# Fitting a minibinder to an ACT domain-containing protein

A phenylalanine stands on a strand of the target, its greasy ring close to a charged arginine. The target is an ACT domain-containing protein from Planctomycetota, and the binder is a helical miniprotein of 94 residues. Every structure and outcome here is predicted by a model, and none comes from an experiment.

Target sequence: MFTPATQFSIFLINKPAILAKVCESLADKKVNLRAITLMDSVEHGVFRIVPEDAEKCREVLKKLDLPMTESEVLSAEMPNRPGALADLCTILNHERISIKYAYVTSGAGGGRTIGIFKVNDAKKALKIKPAGKSKGRREKQIARKSRAIRGK

Starting binder: QVRFNISSRDYREFVTAVQYLKDILREQGLDADVEEVEMEFEQFEEAAEEAEDEDEADDAFERYAQALIELLEKFDGEAFDDVLALLEWILERR

Predicted structure:
Amino acid sequence: MFTPATQFSIFLINKPAILAKVCESLADKKVNLRAITLMDSVEHGVFRIVPEDAEKCREVLKKLDLPMTESEVLSAEMPNRPGALADLCTILNHERISIKYAYVTSGAGGGRTIGIFKVNDAKKALKIKPAGKSKGRREKQIARKSRAIRGK
Amino acid sequence: QVRFNISSRDYREFVTAVQYLKDILREQGLDADVEEVEMEFEQFEEAAEEAEDEDEADDAFERYAQALIELLEKFDGEAFDDVLALLEWILERR
């Protein structure tokens, strides 16, 4: 279902020079990436990186002295088919978890897609169990919601 | 101009956050909020330029970074969340 991942967000000023520097440094140190995206506007952008090895990536990026943040995101492998993304979004919506943004990439082993999701409550999302595999999760969630009175 | 009582990395990151915020606000047609951000930044620059020691410059920096954080809390969207995260990251490292 969802697994945790570390995302690095690098703020780009003078985007061509900074982006090239980041990409070269990651390549020089052979940092394997699970997903990337460039979120861009006219004068600036944010380059987001989800590495396979967060500690290695952090060490490389810290030496670049660039404005950046780290955040926890959700990673999910899904079939590359119509409706796969909608299924994941529906699961999050039923748990009342908001998606702030998402991006997808070609993933592990052809025919599969990796989705990256920045959400408002990653800890809650990580407790969601696949249907039919972890029955106790559903029962516990129902009991907690009943006690909490979800009258929002 | 801000004197070097503030780390030049912290200053560069702060200036980046302010510029990024203004660009987002302009793209959304929120000109009154751009003017508020510009006024807050000018007040910060004045206070930092007039600071007599590092403690006064730090106070000015923290005051205006916190003011921007409070302004950002009324907006929704990935770009505002990015600026908020950068400002909080800068403040946590101090």
């Amino acid at each position: 279902m969802f697994t945790p991942a570390t995302q690095f967000s690098i703020f780009l000023i003078n985007k061509p020079a900074i982006l090239a520097k980041v990409c070269e440094s990651l390549a020089d140190k052979k940092v394997n990436l699970r997903a990337i995206t460039l979120m861009d506007s006219v004068e600036h952008g944010v380059f987001r990186i989800v590495p396979e090895d967060a500690e290695k990536c952090r060490e490389v990026l810290k030496k670049l002295d660039l404005p950046m943040t780290e955040s926890e995101v959700l990673s999910a492998e899904m079939p590359n088919r119509p409706g796969a993304l909608a299924d994941l979004c529906t699961i999050l919506n039923h748990e009342r978890i908001s998606i702030k943004y998402a991006y997808v990439t070609s993933g592990a082993g052809g025919g599969r897609t990796i989705g990256i999701f920045k959400v408002n409550d990653a800890k809650k999302a990580l407790k969601i169990k696949p249907a039919g595999k972890s029955k106790g999760r559903r029962e516990k969630q129902i009991a907690r919601k009943s006690r909490a009175i979800r009258g929002k | 101009q801000v004197r070097f009582n503030i780390s030049s990395r912290d200053y560069r990151e702060f200036v980046t956050a302010v510029q990024y915020l203004k660009d987002i606000l302009r793209e959304q047609g929120l000109d009154a909020d751009v003017e508020e951000v510009e006024m807050e930044f000018e007040q910060f620059e004045e206070a930092a330029e007039e600071a007599e020691d590092e403690d006064e410059a730090d106070d000015a920096f923290e005051r205006y970074a916190q003011a921007l954080i409070e302004l950002l809390e009324k907006f929704d969207g990935e770009a505002f969340d990015d600026v908020l995260a950068l400002l909080e990251w800068i403040l946590e490292r101090r």

The binder's first helix lies against the target's Phe11, Ile13 and His44, and reaches its Asp65 with arginines. The fourth helix also covers target Phe11, and offers acidic side chains to target Arg48. Each mutant is made from the working design, the best binder so far, and compared with it.

## p.Glu78Asp

What happens if an acid on the fourth helix is shortened with p.Glu78Asp? Predicted affinity stays about level. Binder Glu78 rests against target Met39 and Tyr101 and forms a salt bridge with Arg48, whereas aspartate only grazes the target's Lys100 and Tyr101. The contacts do not explain why this costs so little. The starting binder remains the working design.

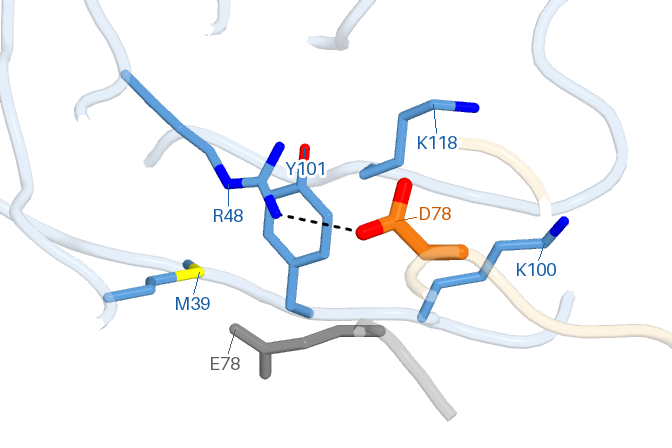
The p.Glu78Asp mutation, old side chain gray and new one orange, with target Met39, Arg48, Lys100 and Tyr101 in blue. Only one of the repeated predictions is pictured each time, with dashes for its possible hydrogen bonds; the text counts only contacts that most of the models share.

## p.Glu27Asp and p.Leu86Ala

How does the binder respond to p.Glu27Asp together with p.Leu86Ala? Predicted affinity falls. Beforehand, binder Glu27 on the first helix hydrogen-bonds to target Ser41, and binder Leu86 on the fourth leans on target Phe11 and Thr69. Shorter side chains may fail to span these gaps, but the mutant cannot be placed reliably on the target, so its contacts are unknown. Neither mutation is kept.

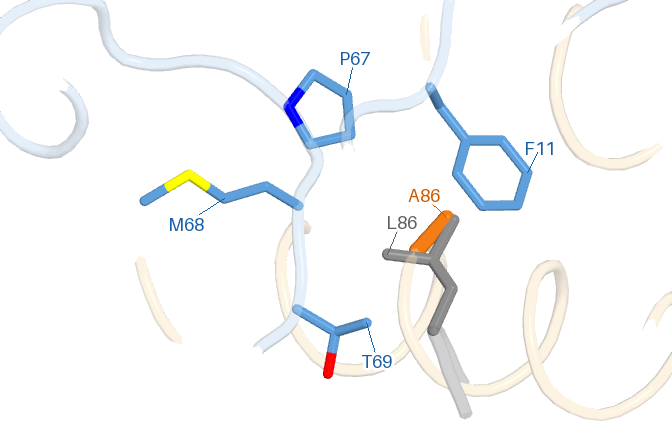
The p.Leu86Ala mutation beside target Phe11, Pro67, Met68 and Thr69.

## p.Val34Ala and p.Ala79Ile

What comes of pairing p.Val34Ala with p.Ala79Ile? Predicted affinity rises, and both are carried forward. Binder position 34, on the second helix, has no lasting contact with the target either way. On the fourth helix, Ile79 brushes target Asp40 and Val46, where alanine held no steady contact.

Elsewhere, binder Glu27 gains a hydrogen bond to target His44, binder Tyr20 leaves target Val46, and close approaches between like charges both appear and disappear. The binder may be settling differently, but neither mutation can be credited alone.

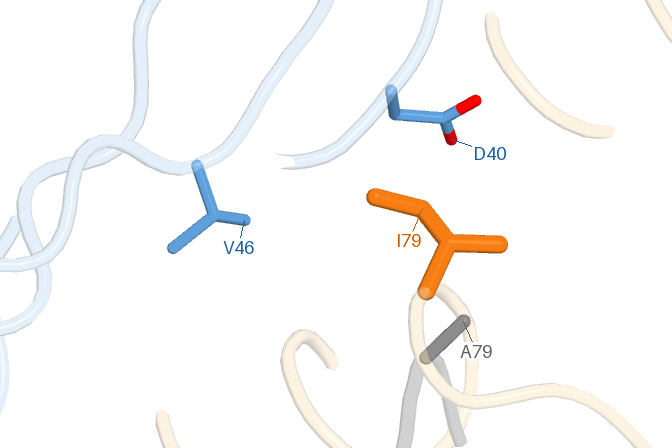
The p.Ala79Ile mutation near target Asp40 and Val46.

## p.Tyr20Phe

What does removing a hydroxyl from the first helix, with p.Tyr20Phe, do? The result is a rise in predicted affinity. Binder Tyr20 nestles among target Phe11, Ile13 and His44 and hydrogen-bonds to the backbone of Gly45. Phenylalanine gives up that bond but keeps the packing. Meanwhile, binder Ile79 settles against target Met39, and binder Glu27 no longer crowds the like-charged target Glu43.

A hydroxyl must shed water to enter an interface, and perhaps its bond here does not repay that cost. Phe20 joins the working design.

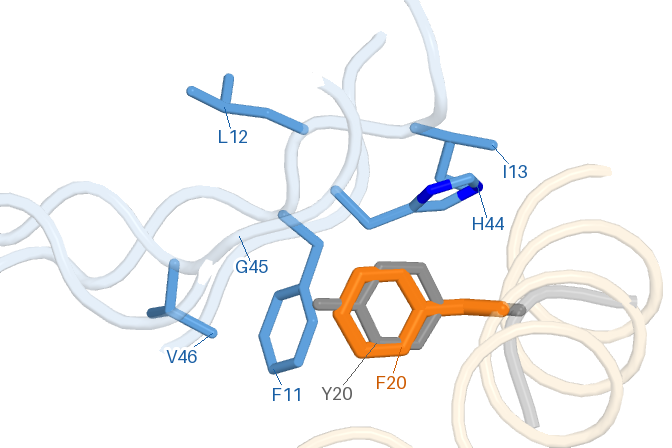
The p.Tyr20Phe mutation among target Phe11, Ile13, His44 and Gly45.

## p.Glu78Asp with Phe20 in place

How does p.Glu78Asp fare in this background? Predicted affinity falls, so glutamate stays. Aspartate still touches target Met39 but loses the target's Tyr101 and the salt bridge with Arg48. The longer side chain probably makes these contacts more easily. A mutation that is neutral in one design can evidently matter in another.

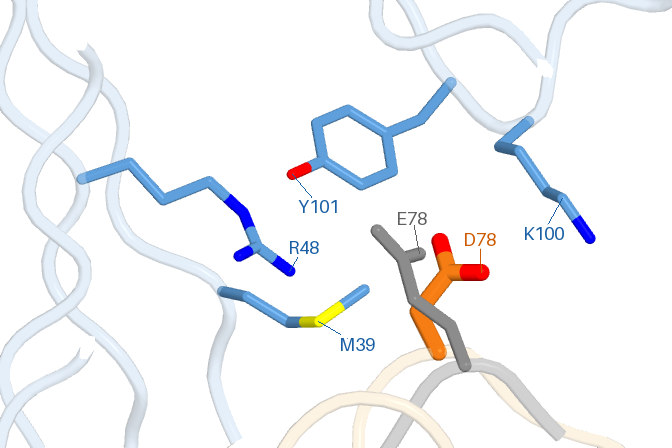
The p.Glu78Asp mutation with target Met39, Arg48, Lys100 and Tyr101.

## p.Trp89Gln

What if p.Trp89Gln trades a large ring on the fourth helix for an amide? Up goes the predicted affinity, and the mutation is adopted. Binder Trp89 lies on target Thr69 and Glu70. Glutamine stays against Thr69 and hydrogen-bonds to the backbone of Glu70. Binder Glu13 also bonds to the backbone of target Met68 and escapes the like charge of target Asp65, while binder Glu27 meets target Val42. This stretch of strand seems to value a well-placed polar partner over bulk.

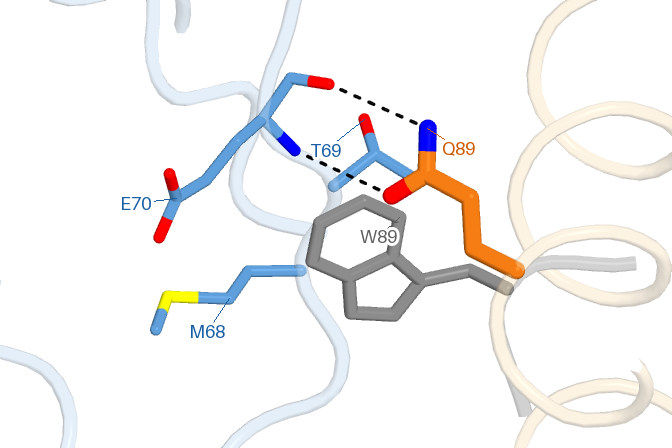
The p.Trp89Gln mutation alongside target Met68, Thr69 and Glu70.

## p.Ser8Ala and p.Ala85Glu

Where do p.Ser8Ala and p.Ala85Glu take the design? They raise predicted affinity, and both are retained. Binder position 8, on the first helix, has no persistent target contact before or after. On the fourth helix, Ala85 only skims target Thr69, but glutamate lies along it, hydrogen-bonds to target Ser71 and forms a salt bridge with target Lys118. Binder Leu86 also picks up target Met68. The new acid is a plausible contributor, though no mutant separates the two mutations.

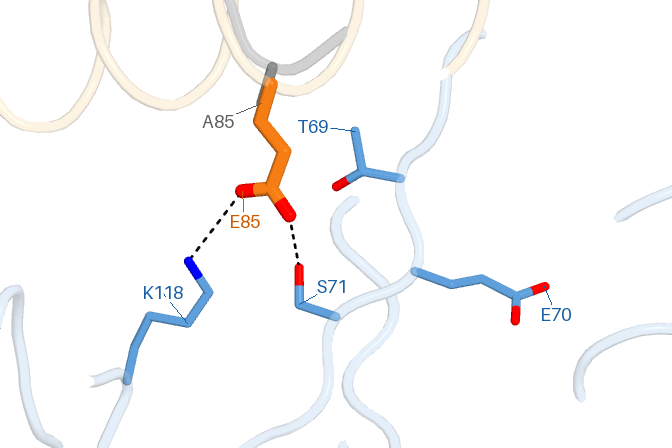
The p.Ala85Glu mutation with target Thr69, Ser71 and Lys118.

## p.Glu78Asp and p.Asp81Val

What follows when p.Glu78Asp is combined with p.Asp81Val, both on the fourth helix? Predicted affinity falls, and the pair is dropped. Here aspartate preserves glutamate's contacts with target Met39, Tyr101 and Arg48. Binder Asp81 has no steady partner in the working design, while valine meets target Lys100 and Tyr101. However, binder Ile79 slides from target Met39 to Val46, and binder Leu86 loses target Met68. A local gain may be unsettling the rest of the helix.

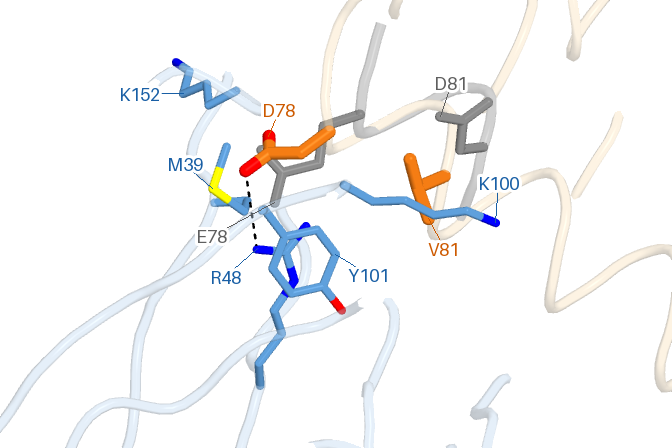
The p.Glu78Asp and p.Asp81Val mutations near target Met39, Arg48, Lys100 and Tyr101.

## p.Gln19Ile

What is the effect of a hydrophobic residue on the first helix, introduced by p.Gln19Ile? It lowers predicted affinity and is not kept. Binder Gln19 holds no lasting contact, whereas isoleucine presses on target His44, and binder Arg12, Thr16 and Phe20 all gain packing. Yet binder Arg9 loses its salt bridge with target Asp65 and its bond to the backbone of target Lys62, and binder Glu13 lets go of the backbone of target Met68. These polar anchors appear to be worth more than the added packing.

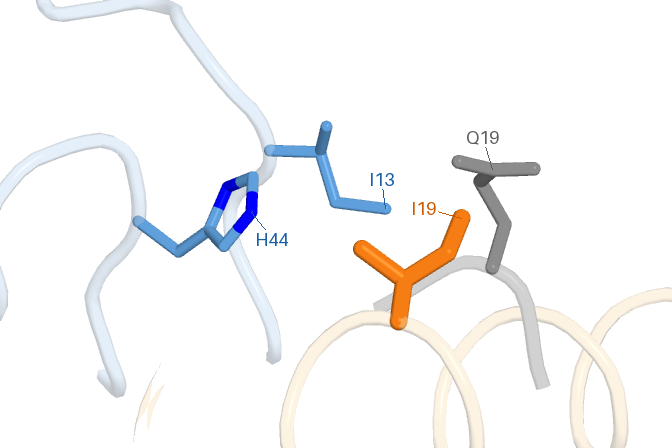
The p.Gln19Ile mutation beside target Ile13 and His44.

## p.Gln19Ile and p.Glu78Asp

And when p.Gln19Ile and p.Glu78Asp come together? Predicted affinity again falls below that of the working design, which stands. Binder Ile19 meets target His44, with the same gains in packing and losses at binder Arg9 and Glu13. Binder Asp78 keeps glutamate's contacts and adds a backbone hydrogen bond with target Arg48. The repeated losses suggest that the first helix is again at issue, though the aspartate's share is unknown.

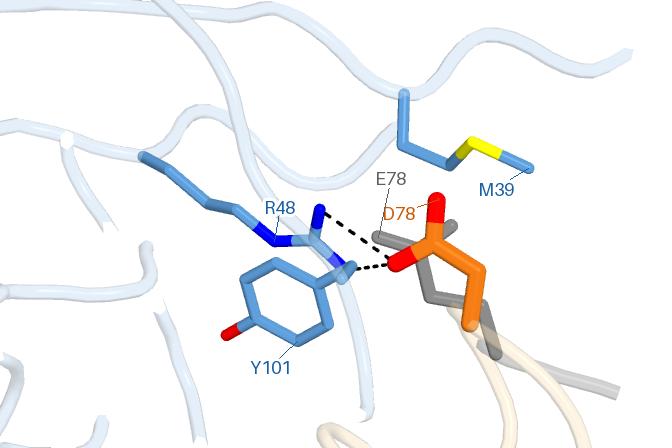
The p.Glu78Asp mutation with target Met39, Arg48 and Tyr101.

## p.Glu78Leu and p.Leu86Val

How does the fourth helix take p.Glu78Leu with p.Leu86Val? This mutant shows a fall in predicted affinity and is set aside. Leucine at binder position 78 still fits against target Met39 and Tyr101 but has no charge to offer Arg48. Valine at binder position 86 keeps target Phe11, Pro67 and Thr69 but misses Met68. Binder Val83 gains target Phe11, while the salt bridges of binder Arg9 and Glu85 disappear. Lost charge pairing and shorter reach could both contribute.

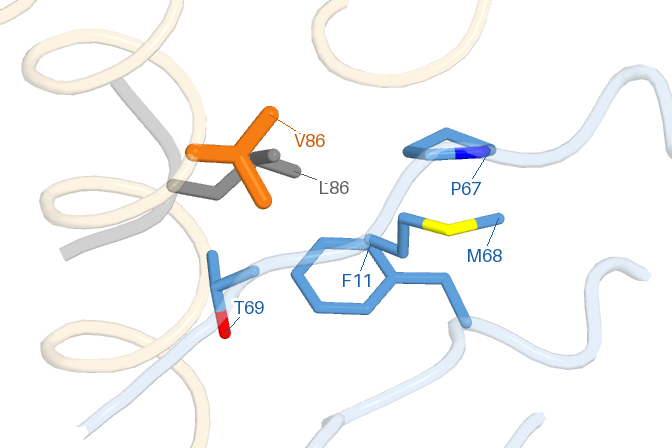
The p.Leu86Val mutation facing target Phe11, Pro67, Met68 and Thr69.

## p.Glu85Gln and p.Leu86Tyr

What about the neighboring mutations p.Glu85Gln and p.Leu86Tyr? Predicted affinity falls steeply, and both are discarded. Binder Gln85 keeps the hydrogen bond to target Ser71 and adds one to the backbone of Glu70, but loses the packing on Thr69 and the salt bridge with Lys118. Binder Tyr86 covers target Phe11, Pro67 and Met68, yet it too leaves Thr69. Binder Glu13 also loses its bond to target Met68. The missing charge, an ill-fitting ring or both may be responsible.

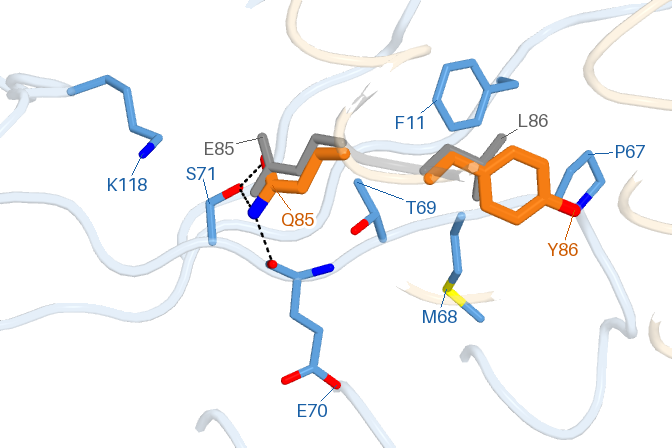
The p.Glu85Gln and p.Leu86Tyr mutations with target Phe11, Thr69, Ser71 and Lys118.

## p.Asp59Ala

What does p.Asp59Ala, on the third helix, bring? Predicted affinity hardly moves. Neither side chain engages the target steadily, which fits a position away from the interface. The working design keeps Asp59.

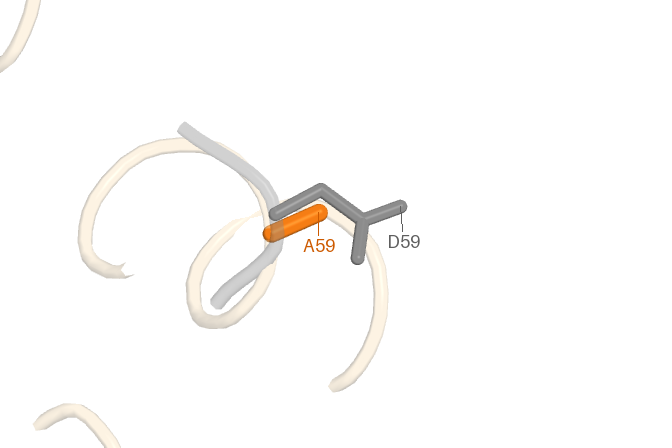
The p.Asp59Ala mutation, with no target residue near enough to be drawn.

## p.Leu86Thr and p.Gln89Asn

How do two smaller side chains, from p.Leu86Thr and p.Gln89Asn, compare? Predicted affinity falls sharply, so neither is retained. Binder Thr86 touches only target Phe11, giving up Pro67, Met68 and Thr69. Binder Asn89 still bonds to the backbone of target Glu70, and swaps packing on Thr69 for a hydrogen bond. Binder Arg9 and Glu13 lose their bonds to the target backbone as well. A small polar residue probably fills leucine's place poorly, though the asparagine may share the cost.

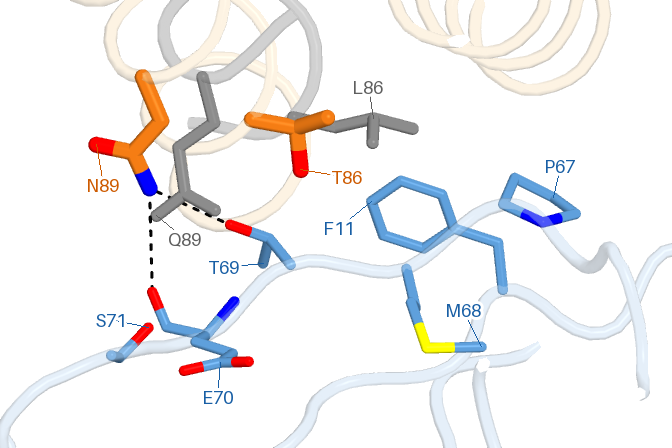
The p.Leu86Thr and p.Gln89Asn mutations near target Phe11, Pro67, Met68, Thr69 and Glu70.

## p.Gln89Arg

What does a positive charge from p.Gln89Arg do? Predicted affinity falls, and glutamine stays. Despite its opposite charge, arginine makes only glancing contact with target Glu70, and likewise with Thr69. Glutamine's backbone hydrogen bond is gone, as is the salt bridge between binder Glu85 and target Lys118. A nearby opposite charge seems to help little without suitable geometry.

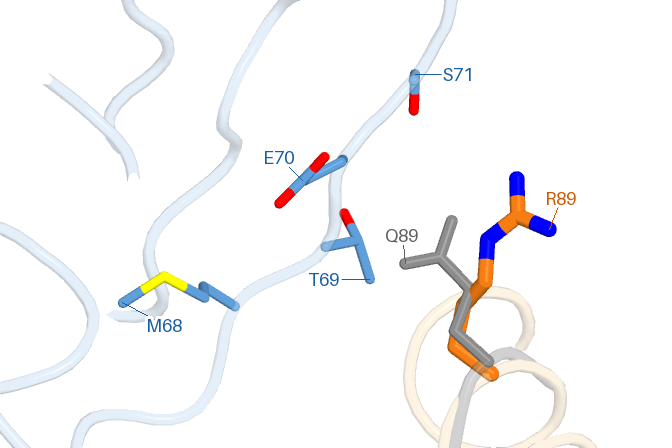
The p.Gln89Arg mutation alongside target Thr69 and Glu70.

## The resulting binder

The best design carries p.Ser8Ala, p.Tyr20Phe, p.Val34Ala, p.Ala79Ile, p.Ala85Glu and p.Trp89Gln. Its predicted affinity is far above that of the starting binder, and its interface is modelled with confidence.

Final binder: QVRFNISARDYREFVTAVQFLKDILREQGLDADAEEVEMEFEQFEEAAEEAEDEDEADDAFERYAQALIELLEKFDGEIFDDVLELLEQILERR

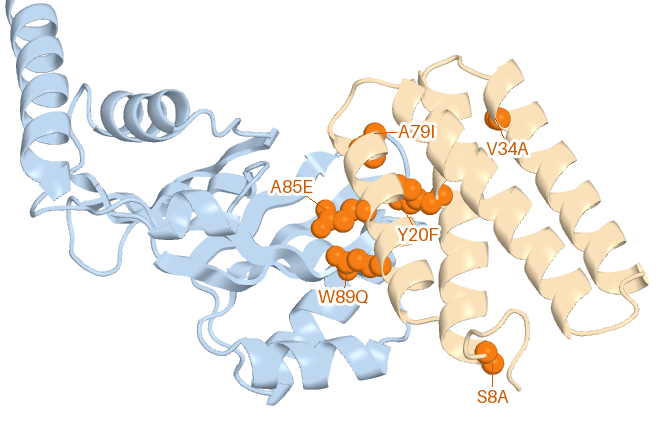
The whole final complex, target pale blue and binder pale orange, with side chains that differ from the start as orange spheres.

## What this target wants

The predictions favor a hydrophobic center ringed by polar anchors. In the center, binder position 20 prefers phenylalanine to tyrosine against target Phe11, Ile13 and His44. Binder Leu86 spans target Phe11, Pro67, Met68 and Thr69, and Ile79 rests on target Met39. Every replacement of Leu86 lowers predicted affinity, though each comes with a second mutation.

Around this center, the favored design sets acids at binder positions 78 and 82 against target Arg48, with glutamate the safer choice at 78. Binder Glu85 serves target Ser71 and Lys118. At binder position 89, glutamine bonds to the backbone of target Glu70 and is favored over tryptophan or arginine. On the first helix, Arg9 and Arg12 pair with target Asp65, Glu13 holds the backbone of target Met68, and Asp23 and Glu27 bond to the target's stretch from Ser41 to His44.

The predictions argue against shrinking or enlarging binder Leu86, removing the charges at binder positions 78 and 85, or adding hydrophobic contacts, as at position 19, at the expense of the polar anchors.